Engineer: The site on small ribosomal subunit protein eS24, from a Candidatus Bathyarchaeota archaeon, is mostly strands, with greasy isoleucines among charged lysines and glutamates. How does a nanobody cover the former while accommodating the latter?

The target is: MRWLALKINVISNKRNELLKRNEVIFSISHNGSPTPSRIEVRREIARILKVDAERVYIRKIESVTGAAASIGEAHIYDSQDQAEIIEPEHIIRRNTQQNKGG

The starting nanobody, numbered sequentially rather than by an antibody scheme, is: QVQLVESVGGLVQPGDSLRLSCAASGPISDDYIIAWFRQVPGKEREFVSHIVGRYFTRYADSVEGRFTISRDSAKRTVYLQMNTLAPEDTAAYYCAATSIFDVYDEEGIQYSSWGQGTLVTVSS

This is the structural model for those sequences.
């Protein structure tokens, strides 16, 4: 099973040394494709930034009105353990759980 | 192609607040990045803050916690609320805009539209 390659652009990548994470703003170009799932976005961000997916937490994705694009924010922690200390539990769940048997 | 006009800046005392606005010639769509930069004469222009789309904001370390960027798309305006101003915040402030589709990941953001600039002076 092959994904269509997501066109994700990193717009901003800021280091937060106090929380041991990088805070990323990104865009997604859909190019006529359906909006990707959080799991798909998580995997692609991890690939682009060359980090393990368990370090990546998608916070929010909003569609761009009138365009086939989305903008989102991700936190990339130095480790999964750090993420579990800092990231809100509901965000962790949305990044690690699939919809009903998807 | 979007024209940008900053509000009048001002002369303020340390610890004061000031709000700058940046008015656009047309509606600012969700696919824009709008930023504030500042420049002290003789120095390079430096990033202050940007808002990407409607909700996603970033700040330079020197202003985080003191400055807030926001937008009101109904009024075609972006704001920079500057609290706890210090003499080192004295600069010409510029707003800038570009489309998210014109961003290159290795070169930084190239803003296609710039305001004329407005002077903010924080007396010492």
């Amino acid at each position: 099973m092959r994904w269509l390659a997501l066109k994700i652009n990193v717009i901003s990548n800021k280091r937060n040394e106090l929380l041991k994470r990088n805070e990323v703003i990104f865009s997604i170009s859909h190019n006529g494709s359906p909006t990707p799932s959080r799991i798909e976005v998580r995997r692609e961000i991890a690939r682009i930034l060359k980090v393990d997916a368990e370090r990546v937490y998608i916070r929010k994705i909003e569609s761009v009105t009138g365009a086939a694009a989305s903008i989102g924010e991700a936190h990339i922690y130095d480790s999964q353990d750090q993420a579990e200390i800092i990231e809100p539990e509901h965000i962790i769940r949305r990044n690690t759980q699939q919809n009903k048997g998807g | 192609q979007v024209q940008l006009v900053e509000s009048v800046g001002g002369l303020v005392q340390p610890g004061d607040s000031l709000r700058l606005s940046c008015a656009a010639s047309g509606p600012i769509s969700d696919d824009y990045i709008i930023a504030w930069f500042r420049q002290v004469p003789g120095k390079e222009r430096e990033f202050v803050s940007h808002i990407v789309g409607r909700y996603f904001t970033r700040y330079a370390d020197s202003v985080e916690g003191r400055f807030t960027i926001s937008r009101d798309s109904a009024k075609r305006t972006v704001y920079l609320q500057m609290n706890t101003l210090a003499p080192e915040d004295t600069a010409a402030y510029y707003c800038a805009a570009t489309s998210i589709f014109d961003v290159y990941d290795e070169e930084g953001i190239q803003y296609s539209s710039w305001g004329q600039g407005t002077l903010v002076t924080v007396s010492s």

Analyst: Every structure and binding outcome here is computed, not measured. Initially, the binder's CDR2 lies across target I25 and I71, its CDR3 reaches target N9, I11 and A69, and framework D61 and E64 form salt bridges with target K14.

Engineer: Categorise the opening round's binder substitutions: V52T, G53L and T57S.

Analyst: Strongly affinity-reducing, by prediction. Binder V52 sits against target I11, I25 and I71, while G53 and T57 only graze the site. The variant has no reliable pose. A hydroxyl among isoleucines or a leucine replacing glycine could be costly, but neither is tested alone.

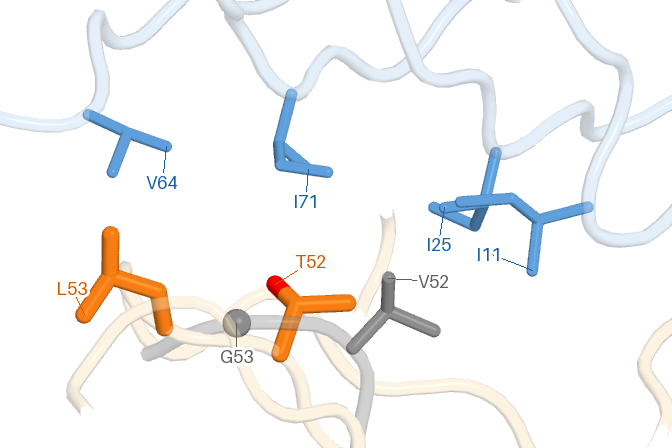
V52T and G53L are shown near target I11, I25 and I71, with old side chains gray, new ones orange and target residues blue. Throughout, dashed lines are the polar contacts of just the one model drawn; the text follows the consensus of the predictions, so the two can differ.

Engineer: What do Y55F, V103I and D105E do to binding?

Analyst: Nothing notable; predicted binding holds steady, and they are not kept. Binder F55 retains target E62 but leaves K60. Position 103 gives up a backbone hydrogen bond to target N9, and 105 remains marginal.

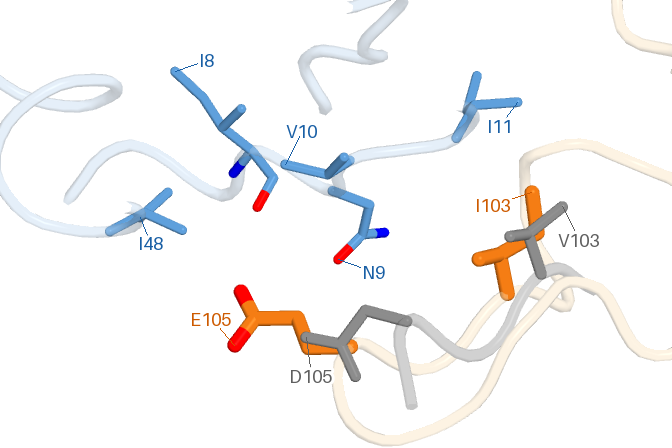
V103I and D105E are shown near target N9, V10 and I11.

Engineer: If F56R were made, would binding suffer?

Analyst: Yes, severely, in the prediction. This CDR2 phenylalanine rests on target I25, I71 and G72, bordered by K60, E62 and E73. Arginine yields no dependable pose, suggesting that nearby glutamates cannot compensate for losing a flat, nonpolar ring.

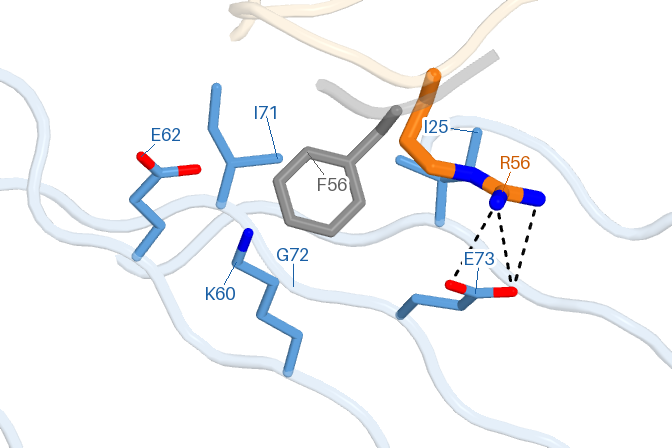
F56R is shown with target I25, K60, E62, I71 and E73.

Engineer: Categorise V103L.

Analyst: Affinity-enhancing, as modelled, so it joins the running best. In CDR3, valine's backbone hydrogen bond to target N9 gives way to leucine packing against target I11, while binder I100 shifts from I11 to S27. Leucine branches farther from the backbone, which may provide reach that valine and the earlier isoleucine lack.

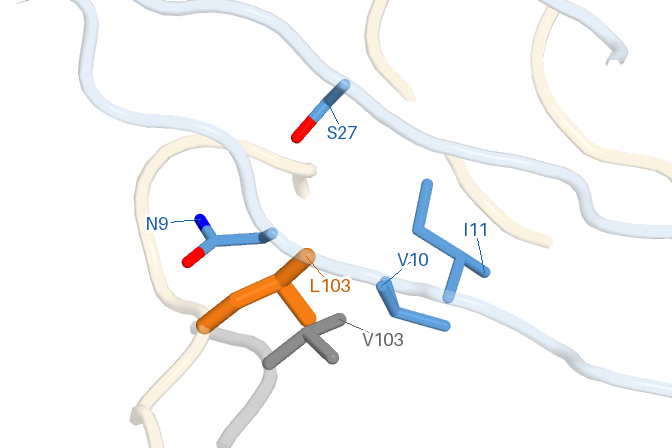
V103L is shown with target N9, V10, I11 and S27.

Engineer: What does F56Y do to binding?

Analyst: It weakens predicted binding. Tyrosine keeps most of phenylalanine's contacts but loses target E62. The added hydroxyl gains no hydrogen bond, so it probably crowds the site or sheds water without compensation.

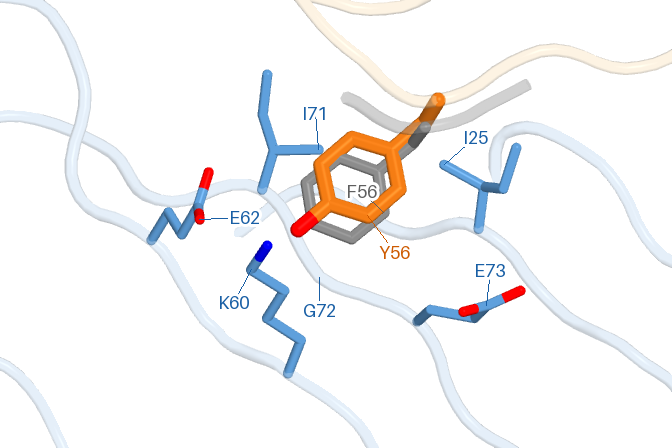
F56Y is shown with target I25, K60, E62 and I71.

Engineer: If I100L were made, would binding suffer?

Analyst: Yes, it is expected to. This CDR3 isoleucine touches target S27 and I71, whereas leucine keeps only I71. They are equally large and both nonpolar, so shape probably matters.

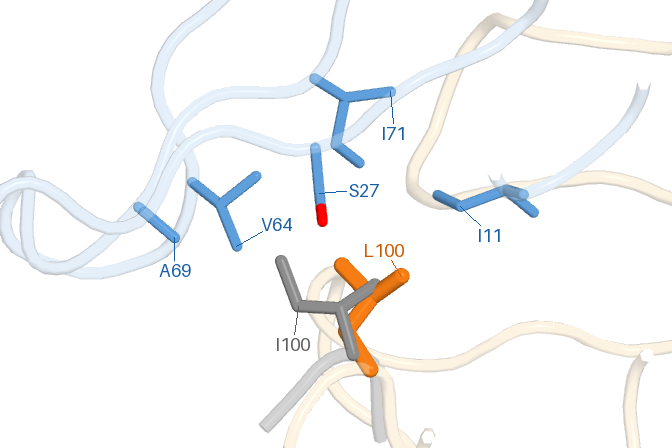
I100L is shown with target S27, A69 and I71.

Engineer: Categorise I100Y.

Analyst: Sharply affinity-reducing in the prediction. Isoleucine's fit against target S27 and I71 is replaced by an uncertain pose. A space that seems sensitive to branching may have no room for a phenol ring.

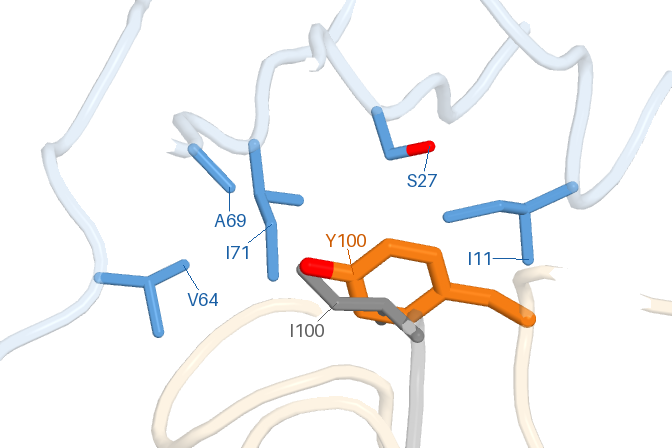
I100Y is shown with target S27, A69 and I71.

Engineer: What does R58H do to binding?

Analyst: It strengthens computed binding and is carried forward. This CDR2 position loses its salt bridge to target E73 but keeps contact with K14, E23 and I25, including a hydrogen bond to E23's backbone. Histidine adds packing against target S12 and V24, and both it and binder H50 hydrogen-bond to S12. A compact polar ring apparently suits this spot better than a long cation.

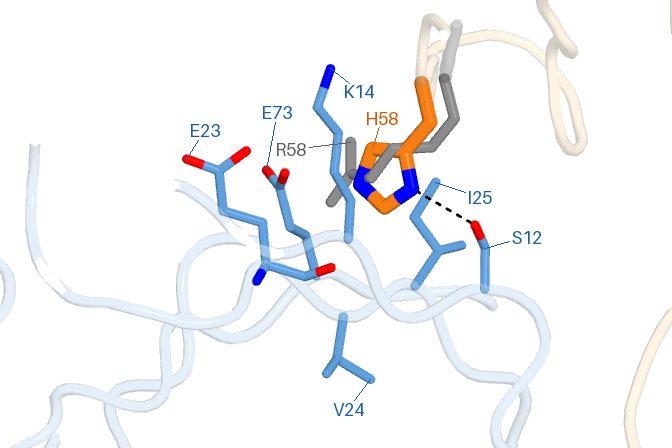
R58H is shown with target S12, K14, E23, I25 and E73.

Engineer: If Y104P were made, would binding suffer?

Analyst: No, it is predicted to hold steady, and the running best is unchanged. Neither tyrosine nor proline at this CDR3 position makes lasting contact with the target.

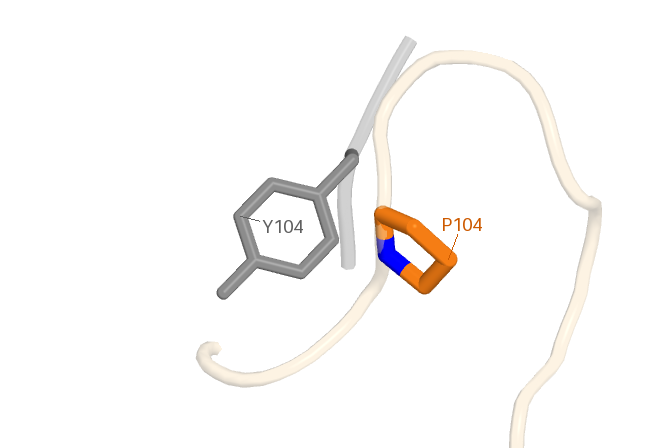
Y104P is shown, with no target residue close enough to be drawn.

Engineer: Categorise F56M, I100V and D105E together.

Analyst: Heavily affinity-reducing, as computed. Methionine loses the ring's contacts with target I25 and E73, and E105 loses the salt bridge that D105 now makes with target K7. Valine still touches target I71. Binder H58 also comes away from target E23, although F101 gains V64. The blame cannot be assigned to one substitution.

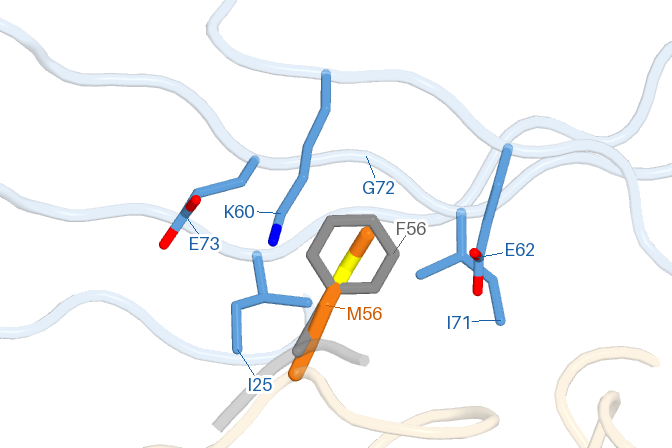
F56M is shown with target I25, K60, E62, I71 and E73.

Engineer: What does H58F do to binding?

Analyst: It greatly weakens predicted binding. Phenylalanine still touches target S12 and K14, but loses the hydrogen bonds to S12 and E23's backbone, and the packing on E23, V24 and I25. Binder D30 also releases target T65. Arginine and histidine both donate side-chain hydrogen bonds, which this position seems to need.

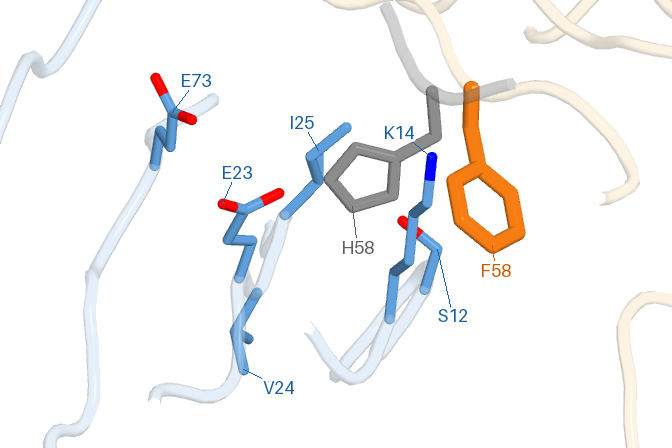
H58F is shown with target S12, K14, E23, V24 and I25.

Engineer: If F56W were made, would binding suffer?

Analyst: Yes, by prediction. Tryptophan stays on target I25, I71, G72 and E73 but leaves K60 and E62. Binder Y55 gains hydrogen bonds to that pair, apparently without making up the loss. As with tyrosine, a larger aromatic seems to fit less well.

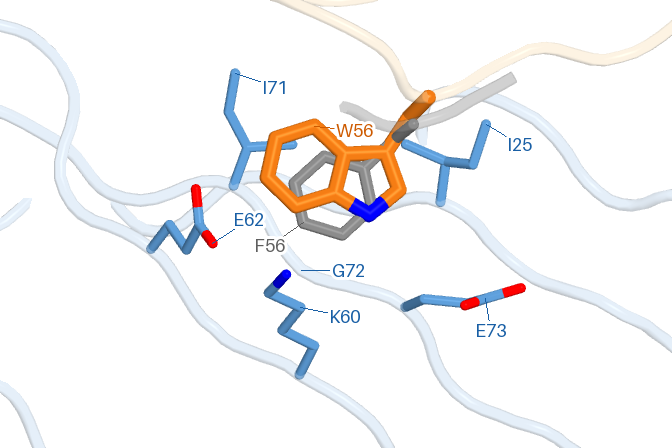
F56W is shown with target I25, K60, E62 and I71.

Engineer: Categorise Y55D, Y104E and G108N.

Analyst: Strongly affinity-reducing, as modelled. Binder Y55 leans on target E62, while Y104 and G108 have no stable contacts. The variant has no trustworthy pose. Aspartate could repel E62, and replacing glycine could strain CDR3, but these effects are not separated.

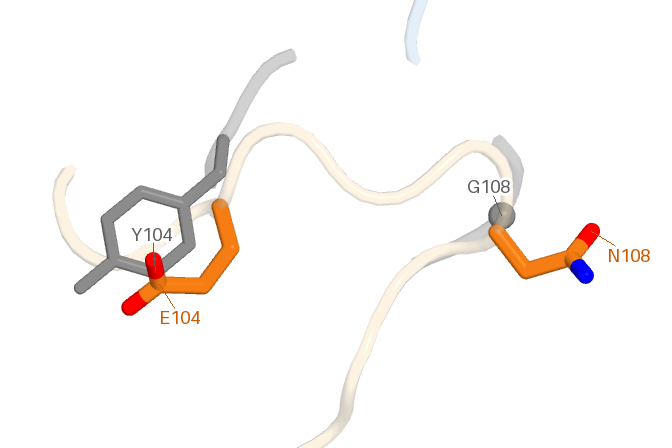
G108N and Y104E are overlaid on the earlier design's pose, with no target residue close enough to be drawn.

Engineer: What do D30T, G53S and Y55E do to binding?

Analyst: They weaken predicted binding drastically, leaving the pose unresolved. In CDR1, D30 touches target V64 and hydrogen-bonds to T65's side chain and backbone, which threonine may not reproduce. This round also replaces G53 and puts an acid near target E62, both features of earlier losing combinations, so each is suspect.

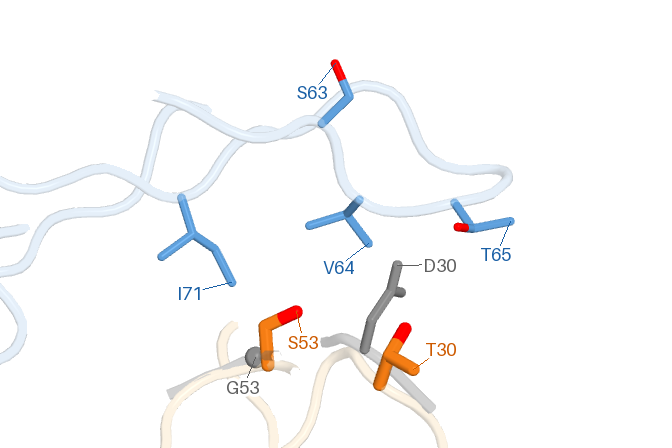
D30T and G53S are overlaid on the earlier design's pose near target V64, T65 and I71.

Engineer: If Y55R, Y104P and E106P were made, would binding suffer?

Analyst: No, predicted binding improves, and all three enter the running best. Arginine adds a salt bridge to tyrosine's packing on target E62, despite the like charge of nearby K60. Positions 104 and 106, previously without stable contacts, now engage: P104's backbone hydrogen-bonds to target N9, and P106 touches target I48. The backbones of binder P106 and G108 also hydrogen-bond to that of target V10. The prolines may hold CDR3 along this strand, but Y104P alone is neutral and the other two are not isolated.

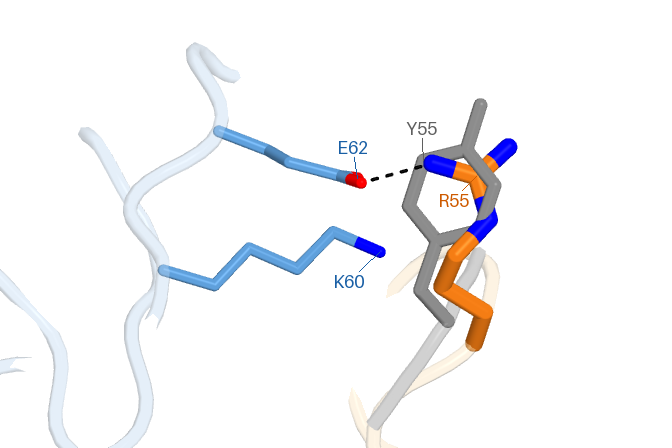
Y55R is shown with target K60 and E62.

Engineer: Categorise D31H, I33P and R54E.

Analyst: Severely affinity-reducing in the prediction, with no credible pose. Binder D31 only brushes target V64, but I33 rests on target I11 and R54 hydrogen-bonds to target T65. Proline may distort CDR1, and the charge reversal may break that hydrogen bond; their shares are unknown.

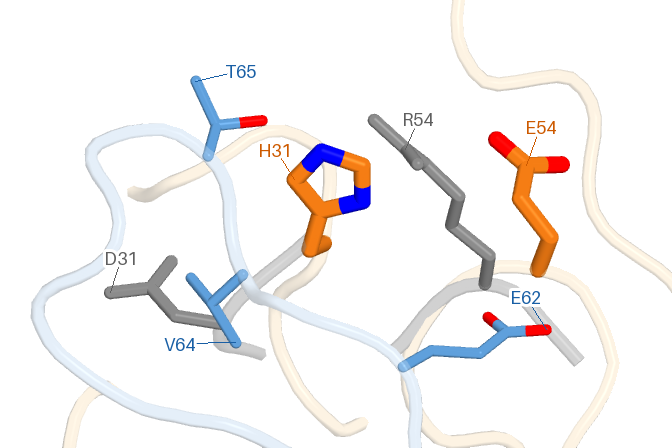
D31H and R54E are overlaid on the earlier design's pose near target E62, V64 and T65.

Engineer: Which design comes out best overall?

Analyst: The one carrying Y55R, R58H, V103L, Y104P and E106P. It is predicted to bind far better than the start, with a confidently modelled interface.

Its sequence is: QVQLVESVGGLVQPGDSLRLSCAASGPISDDYIIAWFRQVPGKEREFVSHIVGRRFTHYADSVEGRFTISRDSAKRTVYLQMNTLAPEDTAAYYCAATSIFDLPDPEGIQYSSWGQGTLVTVSS

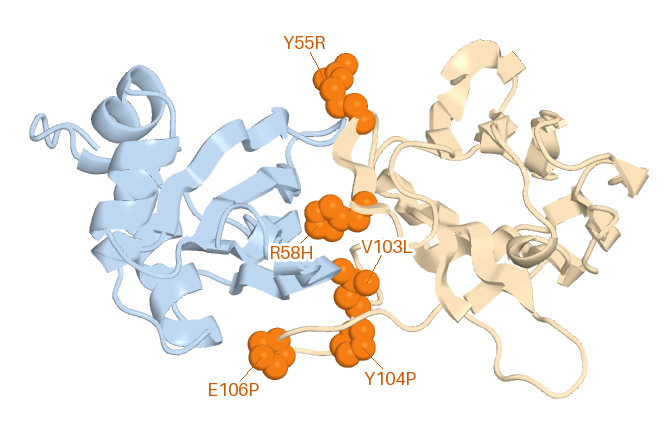
The final complex is shown with the target pale blue, the binder pale orange and side chains that differ from the start as orange spheres.

Engineer: So what does this target want from a binder?

Analyst: The predictions favor closely fitted nonpolar side chains over target I11, I25 and I71: phenylalanine at binder 56, isoleucine at 100 and leucine at 103, supported by I33 and V52. Around them, they favor histidine at 58 for target S12 and E23's backbone, and, as a set, arginine at 55 for target E62 with prolines at 104 and 106 along target N9 and V10. The best design also retains binder D30 and R54 on target T65, and D61 and E64 on target K14.

They argue against larger rings or arginine at binder 56, leucine or tyrosine at 100, and a ring that cannot hydrogen-bond at 58. Acids at 55 and replacements for G53 also warrant caution, though that evidence comes only from combined substitutions.